The target was a bacterial CENP-V/GFA domain-containing protein.

Target sequence: MTLKGSCACGEVSYQITDPLKLVGNCHCSICRKTHGAAYVTWGIIAPGQFRWVTGEDAVVHRESSPGRTRCFCGKCGSPLASAHEGKVGEIVVGTLDDHPGSGPGEHIFVASKAPWHEITDNLPQHPEWPPGFTP

Starting nanobody, numbered sequentially rather than by an antibody scheme: EVQLVESGGGLVQPGGSLRLSCAASGFTFRGYSMSWVRQAPGKGLEWVSYIFYDGGTKNYADSVKGRFTISRDNSKNTLYLQMNSLRAEDTASYYCARLWGWGVYVDVWGQGTLVTVSS

Predicted starting complex, target first:
Amino acid sequence: MTLKGSCACGEVSYQITDPLKLVGNCHCSICRKTHGAAYVTWGIIAPGQFRWVTGEDAVVHRESSPGRTRCFCGKCGSPLASAHEGKVGEIVVGTLDDHPGSGPGEHIFVASKAPWHEITDNLPQHPEWPPGFTP
Amino acid sequence: EVQLVESGGGLVQPGGSLRLSCAASGFTFRGYSMSWVRQAPGKGLEWVSYIFYDGGTKNYADSVKGRFTISRDNSKNTLYLQMNSLRAEDTASYYCARLWGWGVYVDVWGQGTLVTVSS
């Protein structure tokens, strides 16, 4: 199964093979500010699931911490993905053109939640990062 | 070549302490969240602890909370696990792990170091 996504202006497009591994909402202040939103819905993928299809040379990469970059369309500013040392590990679900198959399963960085936003679902809420890898 | 090499395991009496180290090379260590995972003889993997790349966010399995402390020294590319008040059920091979994607994947494993807690 292949999921396709694109930026608002259509200059950049990407695809993902196989389903997303996890879908979640990040409430951290960096996500809120970089997206102008109460939170960002991220789709988590394994290395190698992602490729740019069109417009890769228009993608701007901004380092947010050592080895971590945010990828956005240089023409329209749409945030698209986040990468570790050049490998995309997360995509912005709002940029998918196909249904991802499932909605968010959890909230993270709820300790940094916008004070004007109320979470009204029953999904798990983590103050910061989730518990991580569990066998 | 990306490598994780654990050390510091050994035989210790119940109630004793050990400090495990994991030396990382071949990647930008400070940019990755890291984890300790253990496997008791004949059993499956059990998550022990992780520390996020920001260095301030740490989490522990309930079975080790209050006894184990995870830490990292980014200047030495080294991950640590301080294990206090050791019990027989802590006997396991302990693995250093590099995490991917909100910590949901281990993309690099160390070879492991054996900890045996026995009188």

All structures and binding effects described here were inferred by computation, not observed in experiments.

The first mutant, G101D/W102Y, altered the nanobody's CDR3. G101 had grazed target I44 and E90, while W102 had lain against target L22, G24, W42, I44, I108 and W129. The mutant ranked far worse than the starting design, which remained the incumbent. No reliable binding mode emerged. Tyrosine may have covered this hydrophobic patch poorly, or aspartate may have been repelled by target E90.

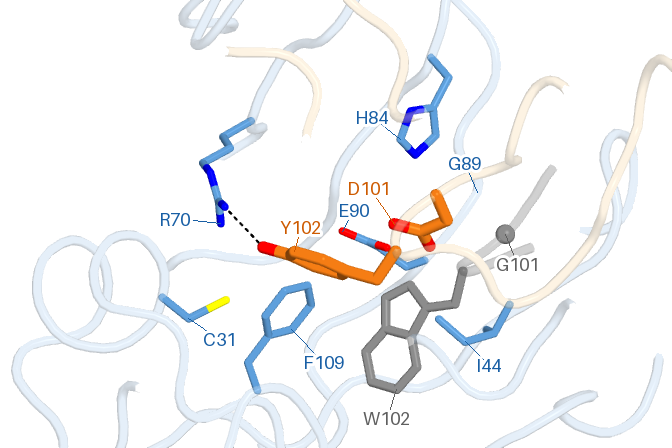
G101D/W102Y near target I44, H84 and E90, with old side chains in gray, new ones in orange and target residues in blue. Only one of the repeated predictions is pictured each time, with dashes for its possible hydrogen bonds; the text counts only contacts that most of the models share.

T57Y/W102Y combined the same CDR3 change with one in CDR2, where T57 had hydrogen-bonded to target E128. Predicted binding was greatly reduced, and the pose was again uncertain. The shared change cast suspicion on the loss of tryptophan, although the threonine hydroxyl had also been removed.

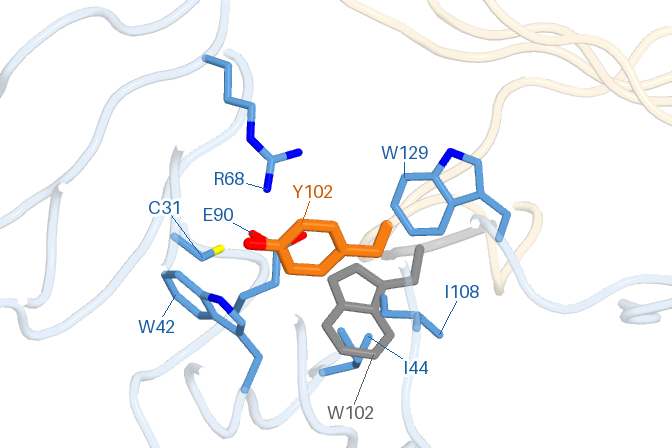
W102Y with target W42, I44, I108 and W129.

G31F/T57G replaced a CDR1 glycine that had brushed target P66 and R68, together with the threonine bonded to target E128. Predicted binding was essentially unchanged, and the incumbent was retained. F31 rested against target P66, G67 and E85, whereas G57 made no persistent contact. Binder T28 lost its backbone hydrogen bond to target E85, and binder R98 approached the like-charged target K87. Gains and losses may have cancelled.

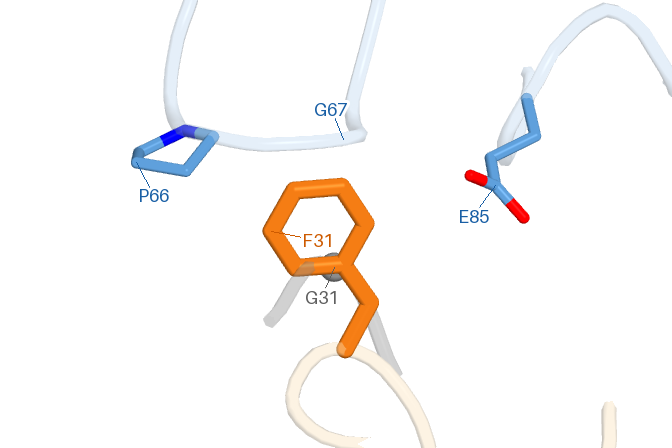
G31F with target P66, G67 and E85.

In T28Y/W102H, the hydrophobic contacts of W102 were varied alongside CDR1 residue T28, which had hydrogen-bonded to target E85 through backbone and side chain. This mutant was a much poorer predicted binder and could not be placed reliably. Histidine, smaller and more polar than tryptophan, plausibly suited the nonpolar patch badly, though Y28 may have contributed.

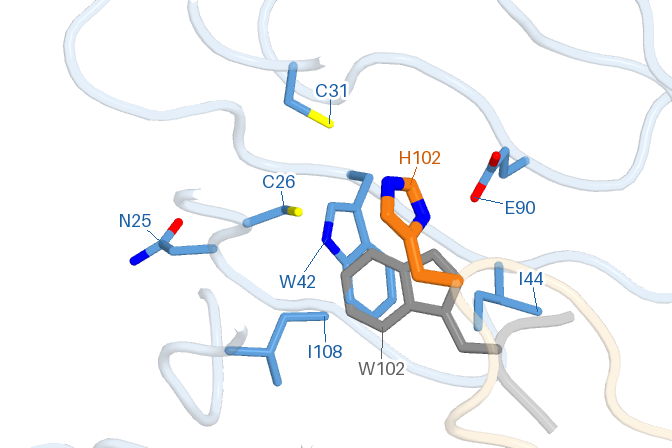
W102H with target C26, W42, I44 and I108.

G31P/L99Y changed two lightly engaged residues: G31, beside target P66 and R68, and L99 of CDR3, at the edge of target F133. It ranked worse, and its pose was uncertain. Proline may have constrained CDR1 unfavorably, or tyrosine crowded CDR3, but the sparse original contacts did not explain the result.

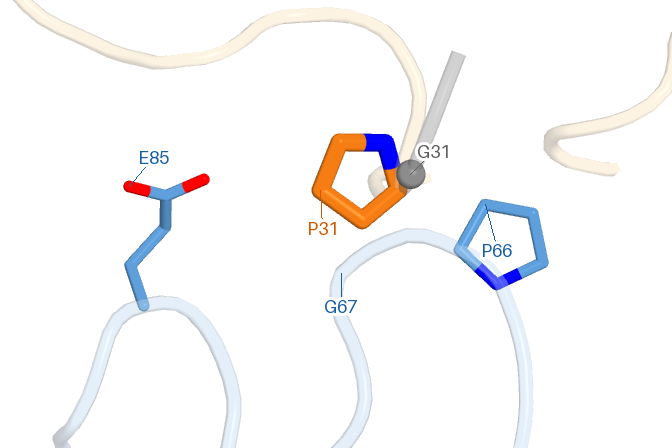
G31P with target P66, G67 and E85.

T28I/G31S modified the CDR1 threonine bonded to target E85 and the glycine near target P66 and R68. Predicted affinity increased, making this mutant the incumbent. I28 kept the backbone hydrogen bond to target E85 and replaced the hydroxyl bond with packing, while S31 gained a backbone hydrogen bond with target R68. Binder W47, N59 and V104 picked up contacts with target T134, P131 and L22, respectively, although V106 left target F133. A closer fit of CDR1 was a plausible cause, but neither change was tested alone.

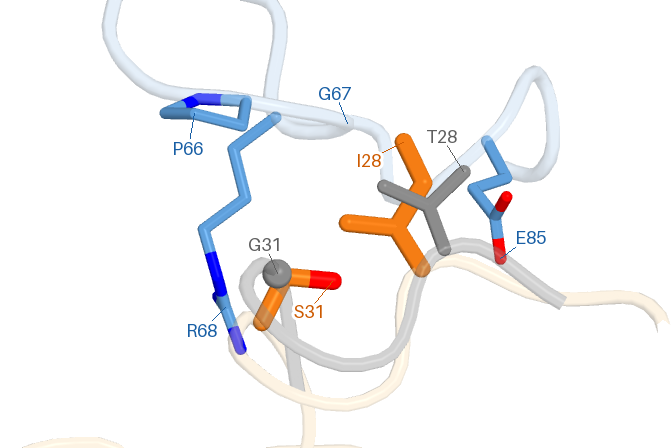
T28I/G31S with target P66, G67, R68 and E85.

Y32H/Y105Q exchanged two tyrosines. In CDR1, Y32 had packed against and hydrogen-bonded to target E85. In CDR3, Y105 had touched target K21, I45 and A46, bonding to the backbone of A46. The pair was predicted to destabilize the complex severely, and no dependable pose was found. Histidine might not have reached target E85, and glutamine offered less nonpolar surface.

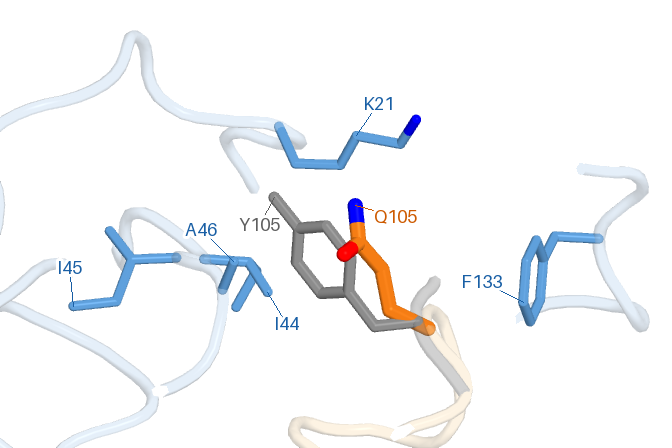
Y105Q, overlaid on the earlier pose, with target K21, I45 and A46.

S33H/Y50L/Y105L spanned all three CDRs. S33 had lacked a stable target contact, Y50 had rested on target G132, and Y105 had engaged target K21, I45 and A46. The mutant was a better predicted binder and became the incumbent. H33 reached target W129, L50 still met target G132, and L105 retained target K21 and A46 without the hydrogen bond. Binder L99 and W102 gained packing against target F133 and P130, and N59 bonded to the backbone of target P131, while binder W47 and Y53 each gave up a contact. Fuller coverage of the target's C-terminal loop may have outweighed the losses.

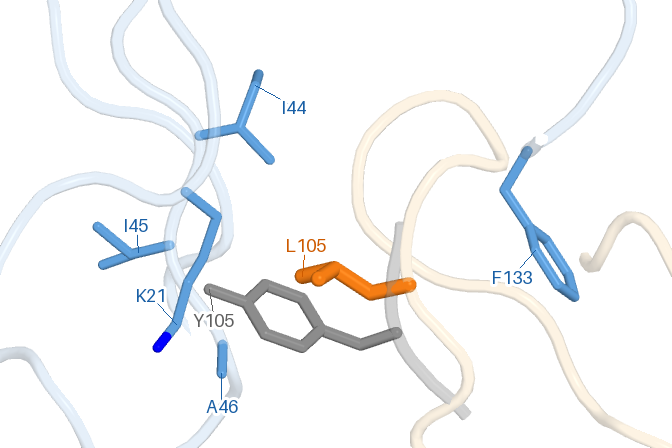
Y105L with target K21, I45 and A46.

N59Y/W102F replaced the CDR2 asparagine bonded to target P131 and the tryptophan whose hydrophobic contacts now included target P130. Predicted affinity decreased sharply, with no well-defined pose. Phenylalanine preserved aromatic, nonpolar character, so the size and shape of the indole may have mattered, though the change at 59 confounded that inference.

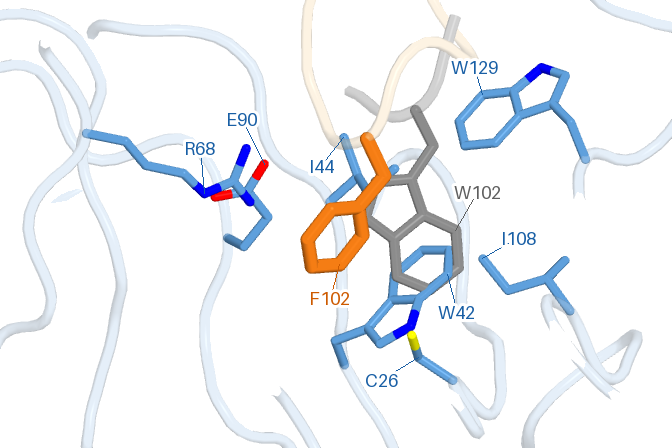
W102F with target W42, I44, I108 and W129.

S31A/F52S removed a CDR1 hydroxyl, by then bonded to target H84, and a CDR2 ring lying against target W129. This mutant ranked better and was carried forward as the incumbent. A31 touched target G67 and made a backbone hydrogen bond with target R68, whereas S52 only skimmed target W129. Binder R30, L45 and W47 gained contacts with target P66, P135 and P131; N59 lost its hydrogen bond and D107 its contact with target P47. The smaller side chains may have let the nanobody settle differently, with binder H33 still covering target W129.

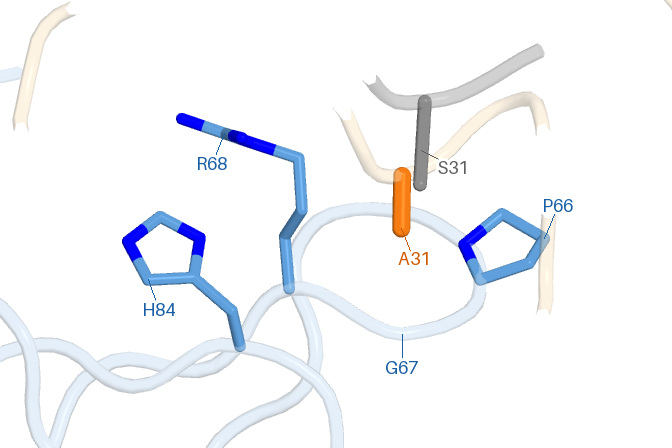
S31A with target P66, G67, R68 and H84.

I28T/A31S/L99Q restored two earlier residues and made position 99 polar. I28 had contacted target P66 and E85, A31 target G67 and R68, and L99 target F133. The mutant ranked far worse than the incumbent. T28 and S31 hydrogen-bonded to target E85 and H84, but Q99 made only glancing contact with target G132 and F133. Binder R30, V37 and L45 also lost their contacts with target P66, F133 and P135. The new hydrogen bonds apparently could not offset the weaker nonpolar packing.

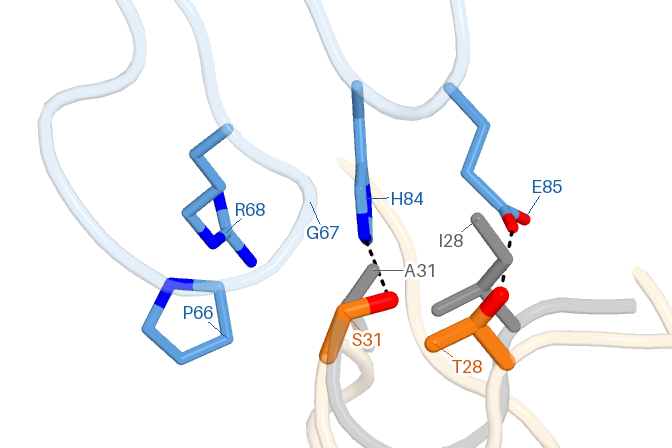
I28T/A31S with target P66, R68, H84 and E85.

I28P/G101L altered I28, with its backbone bond to target E85, and G101, which had lightly touched target I44, G89 and E90. Predicted binding was strongly reduced, and the model gave no trustworthy pose. Proline has no backbone NH to donate, and leucine may have been too bulky for the glycine's place.

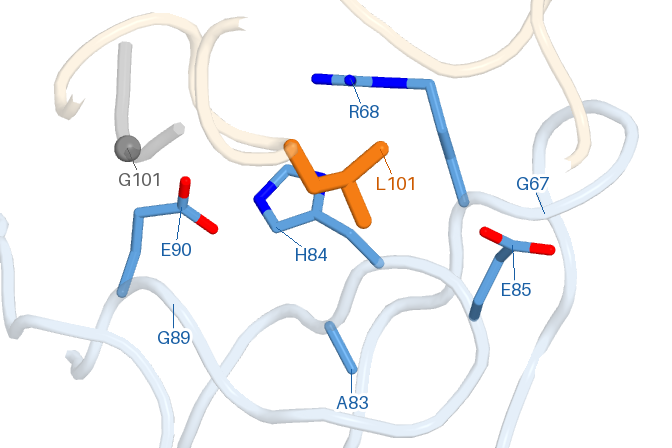
G101L, overlaid on the earlier pose, with target H84, G89 and E90.

S35A/G101R paired another change at that glycine with one at S35, a CDR1 residue touching target F133. The result was a far poorer predicted binder whose placement was unresolved. Acidic, hydrophobic and basic replacements at 101 had now fared similarly, suggesting a need for glycine's size or flexibility, although each came with another change.

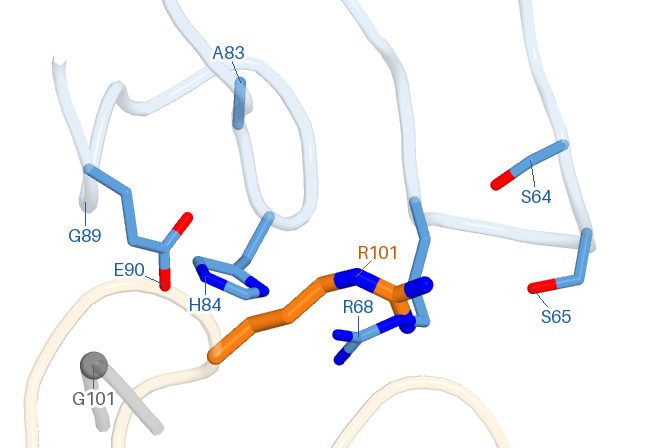
G101R, overlaid on the earlier pose, with target R68, H84, G89 and E90.

R30I/A31D/W102M changed R30, adjacent to target P66; A31, against target G67 and R68; and W102, whose contacts now extended to target C26 and E90. The combination was predicted to destabilize the complex greatly and yielded no reliable pose. Flexible methionine probably could not reproduce the broad indole face, and aspartate introduced negative charge in the vicinity of target E85.

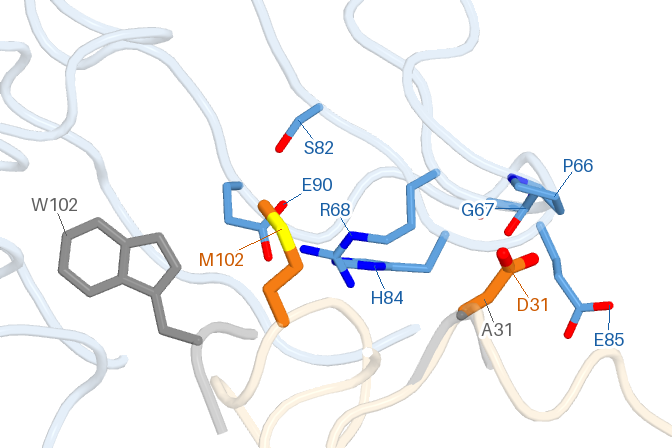
A31D/W102M, overlaid on the earlier pose, with target P66, R68, E85 and E90.

G56R/W102Y/G103D replaced the tryptophan along with two glycines, G56 of CDR2 and G103 of CDR3, which had been marginally in contact with target E128 and F133, respectively. It ranked far worse, and its binding mode remained uncertain. Any attraction between arginine and target E128 was apparently insufficient, and aspartate beside a phenyl ring may have compounded the loss of tryptophan.

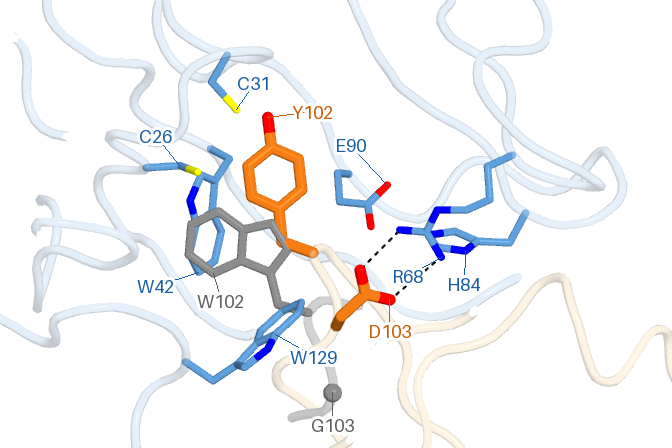
W102Y/G103D with target C26, W42, E90 and W129.

The best design overall was therefore the incumbent carrying T28I/G31A/S33H/Y50L/F52S/Y105L. It ranked far better than the starting nanobody, and its interface was predicted with confidence.

Final sequence: EVQLVESGGGLVQPGGSLRLSCAASGFIFRAYHMSWVRQAPGKGLEWVSLISYDGGTKNYADSVKGRFTISRDNSKNTLYLQMNSLRAEDTASYYCARLWGWGVLVDVWGQGTLVTVSS

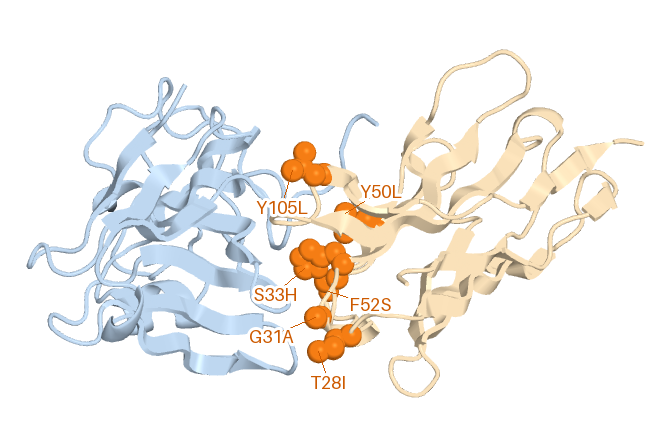
The final complex, with the target in pale blue, the binder in pale orange and side chains differing from the start as orange spheres.

For this target, the predictions favored tryptophan at binder position 102, against the hydrophobic patch of target L22, W42, I44, I108 and W129, and glycine at 101. Every mutant replacing either ranked far worse, though none changed only that residue. Binder W100, never varied, bonded to the backbone of target I45 and contacted target A46, P47, H84 and K87.

The target's C-terminal loop was best matched by largely nonpolar side chains: binder L99, V106 and framework V37, L45 and W47 around target F133 and P135, with binder H33 against target W129. Leucine sufficed at binder 105, and serine at 52. In CDR1, the favored arrangement was isoleucine at 28 and alanine at 31, both hydrogen-bonding through their backbones, with Y32 bonded to target E85. The predictions argued against combinations that put proline at binder 28 or 31, glutamine or tyrosine at 99, any side chain at 101, or a smaller residue at 102.